Target, isochorismatase-like domain-containing protein: MHGAEEPNTGLRERQFAALTAPGQTGALLVVDVQRSFADPDYLPWVDADYLPVIAQTVVSVAALVEEARALGTPVVWIQLGQTPDRPWKSSLWLRDIPADQPWPGADEPCVLGTPGAEWFGMAPAEGELVVTKRGYSGFFGTTLEHELHERGIDWVSVVGLTIDCCVDATARDAFQAGWPVLVPADATAAYDAELQANSLANVALNSGVVVTSADVVALWRLAS

Starting minibinder: MLSTEELKKEIEEKRKAIFDLMDKYFEVYDSPDKDREKLRRIFAKNTAVTESFKADYEELKRRQ

Here is the predicted structure of the unmutated complex.
Amino acid sequence: MHGAEEPNTGLRERQFAALTAPGQTGALLVVDVQRSFADPDYLPWVDADYLPVIAQTVVSVAALVEEARALGTPVVWIQLGQTPDRPWKSSLWLRDIPADQPWPGADEPCVLGTPGAEWFGMAPAEGELVVTKRGYSGFFGTTLEHELHERGIDWVSVVGLTIDCCVDATARDAFQAGWPVLVPADATAAYDAELQANSLANVALNSGVVVTSADVVALWRLAS
Amino acid sequence: MLSTEELKKEIEEKRKAIFDLMDKYFEVYDSPDKDREKLRRIFAKNTAVTESFKADYEELKRRQ
Repeated sequence: MHGAEEPNTGLRERQFAALTAPGQTGALLVVDVQRSFADPDYLPWVDADYLPVIAQTVVSVAALVEEARALGTPVVWIQLGQTPDRPWKSSLWLRDIPADQPWPGADEPCVLGTPGAEWFGMAPAEGELVVTKRGYSGFFGTTLEHELHERGIDWVSVVGLTIDCCVDATARDAFQAGWPVLVPADATAAYDAELQANSLANVALNSGVVVTSADVVALWRLAS
Repeated sequence: MLSTEELKKEIEEKRKAIFDLMDKYFEVYDSPDKDREKLRRIFAKNTAVTESFKADYEELKRRQ
């Protein structure tokens, strides 16, 4: 289970070679790049000196999407979509919000039909799969696993927001479902540096391989 | 070596540059032309400024 924390000459090359074998198809999973999570106007609680990292992350994700489109790599969009008929009871409990208050409350993120749920900076193109989730993982309670199988996806890159929450949960579920997972460190973020570093380390230990956006593009080029 | 006040000024200038580059990126991204080479150039600049910003941010934290 543990990744190769010790040096292993050639290990990374062998892992990558499997992903670029003829007929292998990687997909890009873009998680929650929505206004509630990415727009500075929705993030007044985030350290103002850390917001530039979020901005760079958004640009990195957009750049990966454009490279994927140019190379014919499938892009799958995952969004949080809260609705009035589905209160998130465990979240209310965790945040000590009384169950008798209207759902969704004014500050709930990504309520469908509100500006907070809108994509930020980028958006799905015609024909790109969009999956709406009600929790953290793009897989939990959704059609994502089925859709990836139907499309013949052999490995995934998971990007977006946040590395400590929805990206982590999605990467872990992909790994458990049998997909090799790459996480480009420059295309995901937490809302502080320590949480960012710890979350990436956890992914590298348990769920996948932490890489760069350039690494993923190079692998797509070799497979295409 | 920059004074702490000079370092804070550099951090603020880089912060502004990162957001300006993001705005510029999406201006090109949304244009009918969508010049891919220009997008790559803006992305490279944004990445470089952000790495420089992170270095300054960590140095400021070290001083405190």

Nothing here is measured in an assay; all structures and effects on binding are a model's predictions.

## Design 1: p.Phe53Lys

Binder Phe53, in helix 2, rests against target Asp49 and Pro52. With lysine, predicted binding is far weaker. The model cannot place this design reliably; losing the ring over the proline is a plausible cause. The starting sequence remains the template.

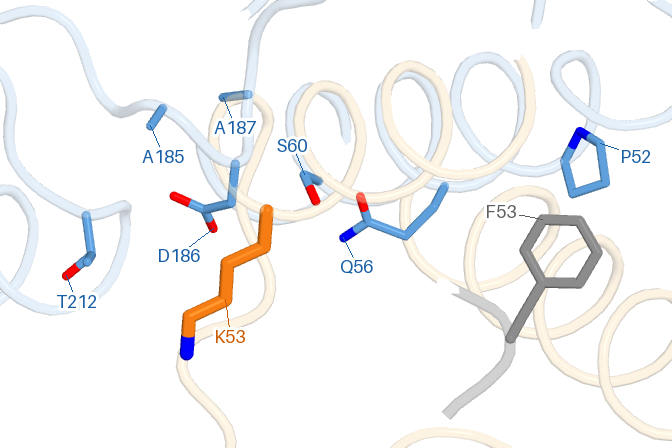
p.Phe53Lys overlaid on the earlier pose near target Pro52 and Gln56, with the old side chain gray, the new orange and target residues blue. These views use one predicted model apiece and draw its polar contacts as dashes; only those that persist from model to model count as bonds in the text.

## Design 2: p.Phe26Tyr

In helix 1, binder Phe26 contacts target Val58, Ala62 and Gly121. The predicted effect of tyrosine is strongly negative, and it is dropped. No dependable pose emerges, perhaps because this nonpolar site cannot accommodate a hydroxyl.

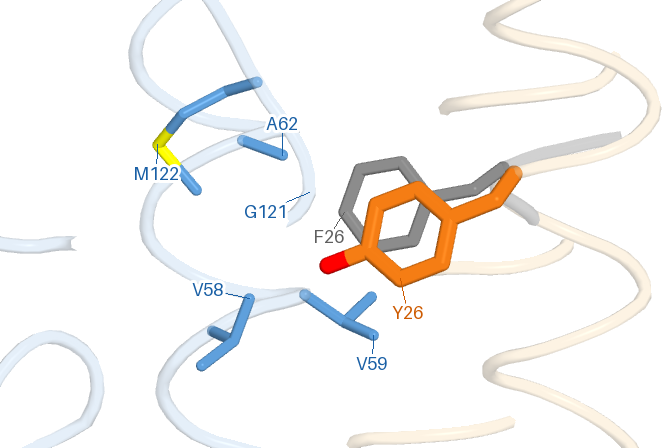
p.Phe26Tyr beside target Val58, Ala62 and Gly121.

## Design 3: p.Phe19Asn

Binder Phe19, in helix 1, covers target Pro40, Leu51, Pro52 and Ala55. Predicted affinity falls sharply with asparagine, so the template stands. The new pose is uncertain, but a small polar amide probably cannot fill this hydrophobic patch.

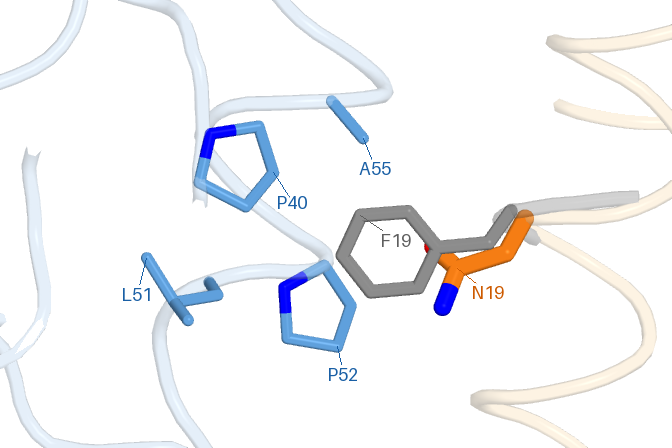
p.Phe19Asn overlaid on the earlier pose, with target Pro40, Leu51, Pro52 and Ala55.

## Design 4: p.Asn46Leu

From helix 2, binder Asn46 only grazes target Gln56 and Val59. Leucine leaves predicted binding essentially unchanged and is not kept. It packs against both residues, while binder Phe26 gains target Val59 and binder Tyr25 loses target Ala62. The added packing seems to bring little net benefit.

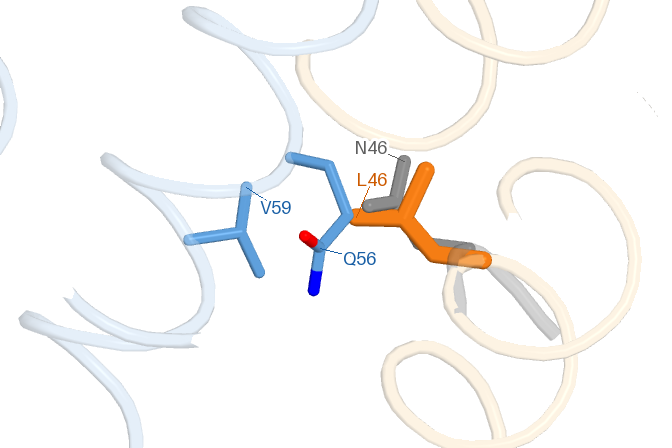
p.Asn46Leu facing target Gln56 and Val59.

## Design 5: p.Asn46Tyr

Tyrosine now replaces the same asparagine, at the fringe of target Gln56 and Val59. This substitution is expected to hurt badly and is discarded. The complex has no trustworthy pose. Since leucine is tolerated, the larger, rigid ring may crowd the target helix.

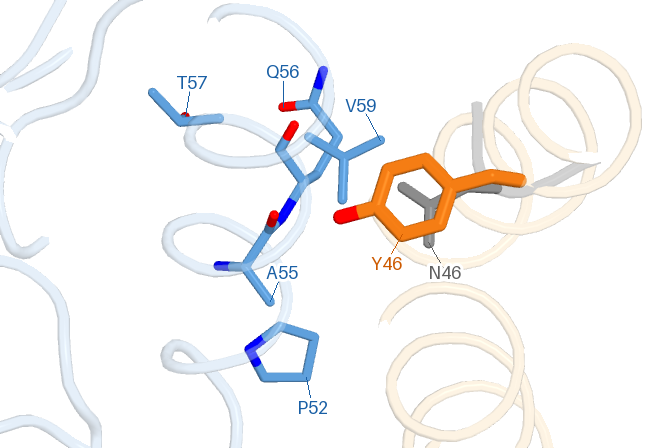
p.Asn46Tyr near target Ala55, Gln56 and Val59.

## Design 6: p.Phe53Tyr

Binder Phe53, lying on target Asp49 and Pro52, receives a hydroxyl. Predicted binding is stronger, and this design becomes the template. Tyr53 still meets the proline and hydrogen-bonds to the backbone of target Asp49. The gain likely comes from adding a polar anchor while keeping the ring that lysine lacks.

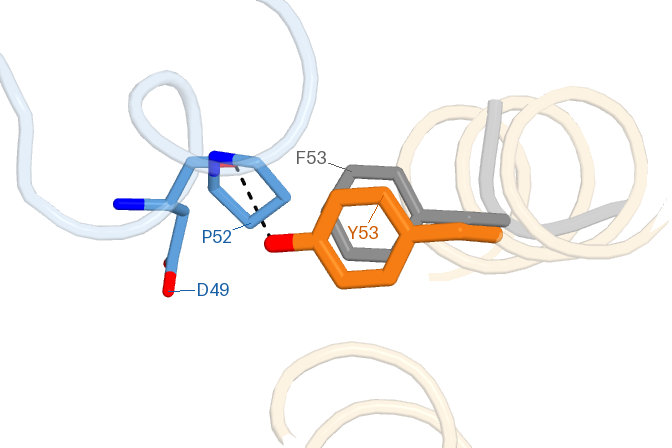
p.Phe53Tyr with target Asp49 and Pro52.

## Design 7: p.Arg15Trp

In this template, binder Arg15 in helix 1 leans on target Pro52. Predicted binding is greatly reduced with tryptophan, so arginine stays. Trp15 keeps the proline contact and hydrogen-bonds to the backbone of target Ala48, which does not explain the loss. Removing a flexible, positive side chain near target Asp49 may matter.

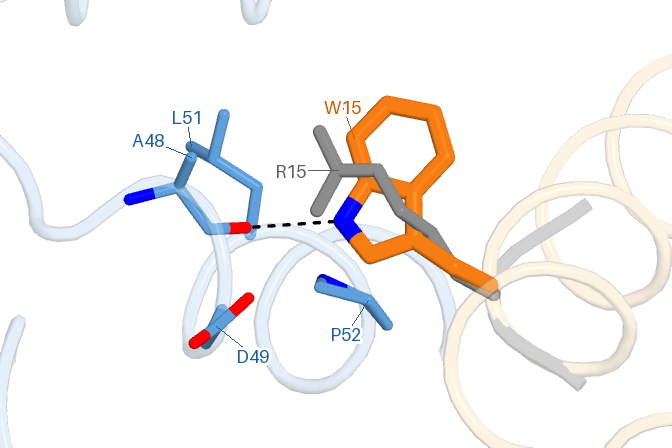
p.Arg15Trp beside target Ala48, Asp49 and Pro52.

## Design 8: p.Phe43Val

Binder Phe43, in helix 2, spans target Val59, Ser60 and Ala63. Predicted affinity falls with valine, which is set aside. Val43 reaches only the alanine; binder Tyr29 also loses target Met122, and binder Arg36 loses target Ala70. Valine appears too short to cover this surface.

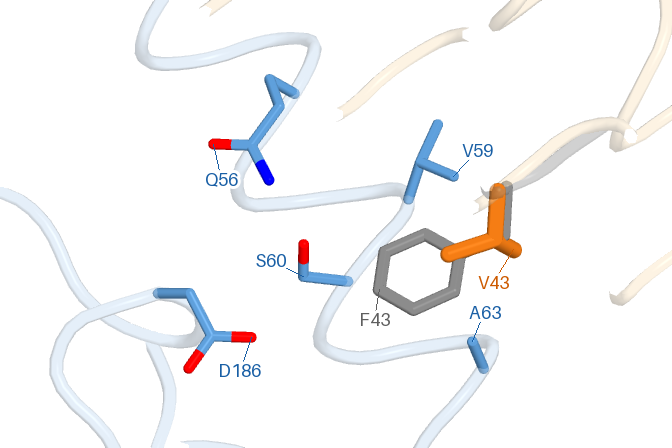
p.Phe43Val opposite target Val59, Ser60 and Ala63.

## Design 9: p.Phe43His

Histidine takes the place of the same phenylalanine over target Val59, Ser60 and Ala63. The predicted effect is positive, and His43 joins Tyr53 in the template. It preserves the packing and hydrogen-bonds to target Ser60, while binder Arg15 gains contact with target Asp49. A polar ring probably suits this surface because it both covers the nonpolar groups and partners the serine.

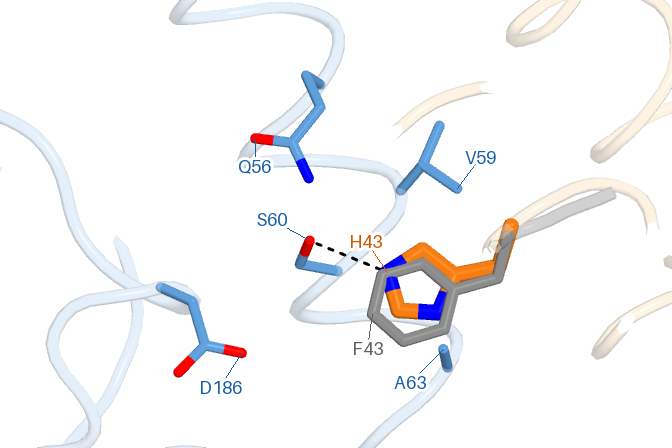
p.Phe43His opposite target Val59, Ser60 and Ala63.

## Design 10: p.Asp23Glu

Binder Asp23, in helix 1, has no lasting contact with the target. Glutamate has a neutral predicted effect and is not adopted. It finds no steady partner either, so the extra length presumably goes unused.

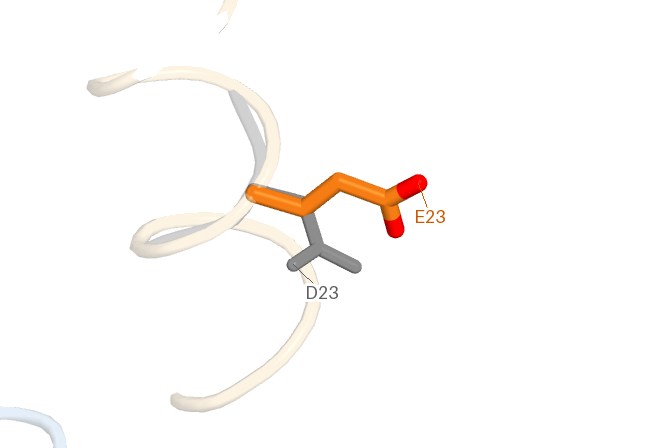
p.Asp23Glu, with no target residue near enough to draw.

## Design 11: p.Asp30Asn

Binder Asp30, in helix 1, brushes target Gly121. Predicted affinity holds about level with asparagine, and the template stands. Asn30 hydrogen-bonds to that glycine's backbone, and binder Tyr57 gains a hydrogen bond to target Asp47. These bonds may merely replace ones to water.

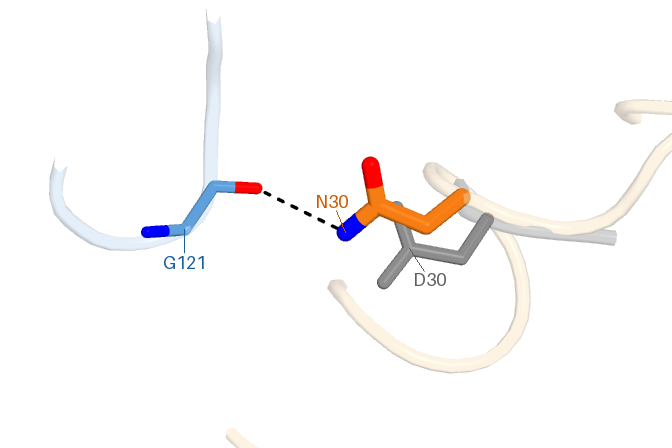
p.Asp30Asn next to target Gly121.

## Design 12: p.Arg15Lys

Binder Arg15 now packs against target Asp49 and Pro52, forms a salt bridge with that aspartate and hydrogen-bonds to the backbone of target Ala48. With lysine, predicted binding is about the same, and arginine is retained. Lys15 keeps the salt bridge and proline contact but loses the backbone bond, while binder Glu12 comes near the like-charged target Asp49. A flexible cation seems sufficient here.

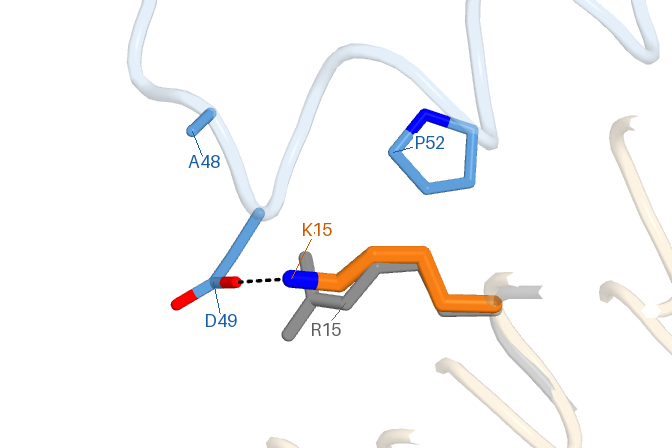
p.Arg15Lys with target Ala48, Asp49 and Pro52.

## Design 13: p.Lys24Glu

This substitution reverses the charge of binder Lys24, a helix 1 residue without a stable target partner. Predicted binding is effectively unchanged, so lysine stays. Glu24 also remains unengaged, which likely explains the tolerance. Elsewhere, packing against target Asp49 passes from binder Arg15 to binder Tyr53.

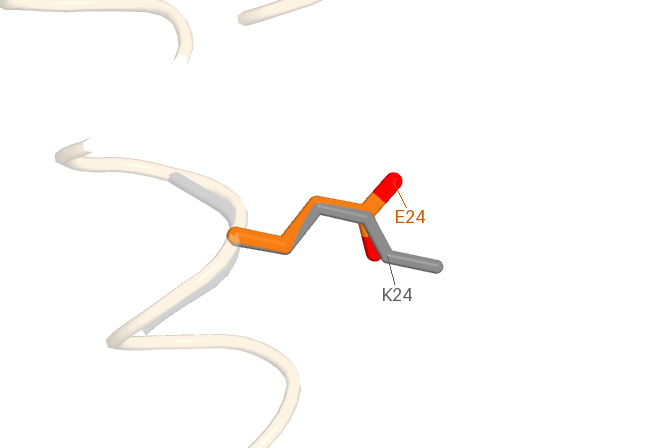
p.Lys24Glu, with no target residue within drawing range.

## Design 14: p.Tyr29Lys

Binder Tyr29, in helix 1, hydrogen-bonds to target Glu66 and Arg69 and lies against target Glu66 and Met122. Lysine is expected neither to help nor to hurt, and is not carried forward. It packs along the glutamate and bonds to the backbone of target Gly121. Binder Phe26 loses target Ala62, but binder Lys34 no longer sits near the like-charged target Arg69, so gains and losses may cancel.

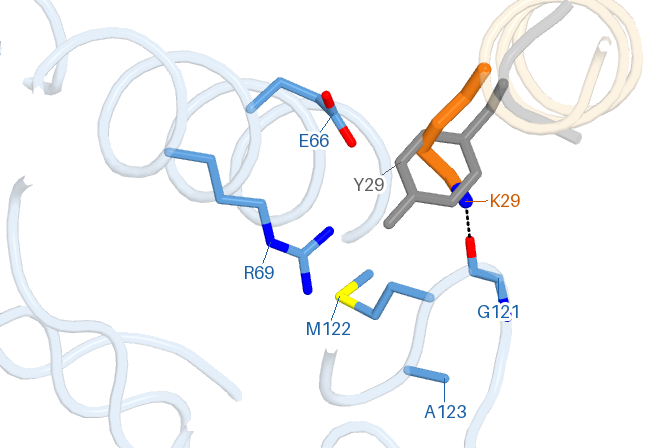
p.Tyr29Lys among target Glu66, Arg69, Gly121 and Met122.

## Design 15: p.Lys54Val

Binder Lys54, in helix 2, contacts target Val53. Predicted affinity hardly moves with valine, and the template is kept. The shorter side chain scarcely reaches target Val53, and binder Arg15 loses its packing against target Asp49, suggesting that neither packing contact contributes much.

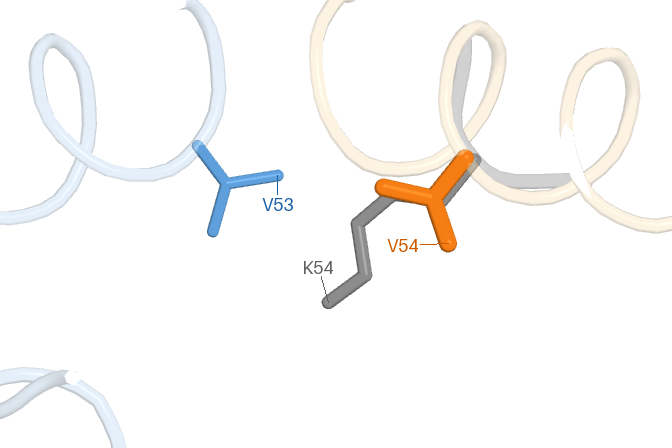
p.Lys54Val beside target Val53.

## What the predictions favor

The best design carries p.Phe43His and p.Phe53Tyr, and its predicted binding is far stronger than the starting minibinder's, with a confidently modelled interface.

Final sequence: MLSTEELKKEIEEKRKAIFDLMDKYFEVYDSPDKDREKLRRIHAKNTAVTESYKADYEELKRRQ

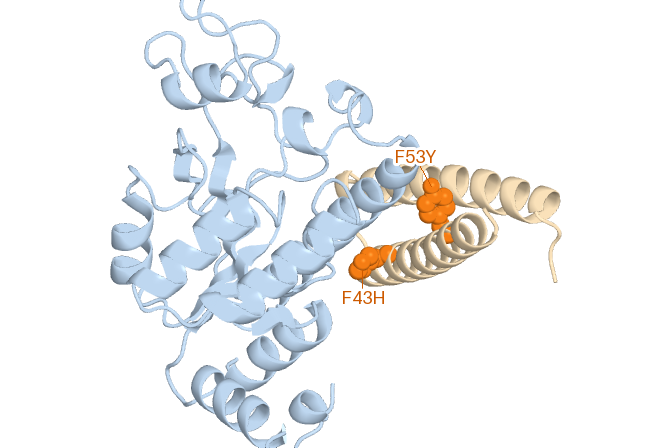
The final complex, with the target pale blue, the binder pale orange and the substituted His43 and Tyr53 side chains as orange spheres.

The predictions favor a hydrophobic face on binder helix 1, laid along the target helix running from Ala48 to Ala70. Binder Phe19 and Phe26 appear central, with the untested Ile18, Met22 and Tyr25 packing alongside. On helix 2, they favor rings that also hydrogen-bond: tyrosine at 53 for target Pro52 and the Asp49 backbone, and histidine at 43 for the surface around target Ser60. Binder position 15 suits arginine or lysine, near target Asp49.

Substitutions to avoid in the binder, by these predictions, are those that remove a ring (asparagine at 19, valine at 43, lysine at 53), add a hydroxyl at 26, or introduce a bulky aromatic at 15 or 46. The changes tried at 23, 24, 29, 30 and 54, like leucine at 46, are about neutral, so a new contact alone does not ensure stronger predicted binding.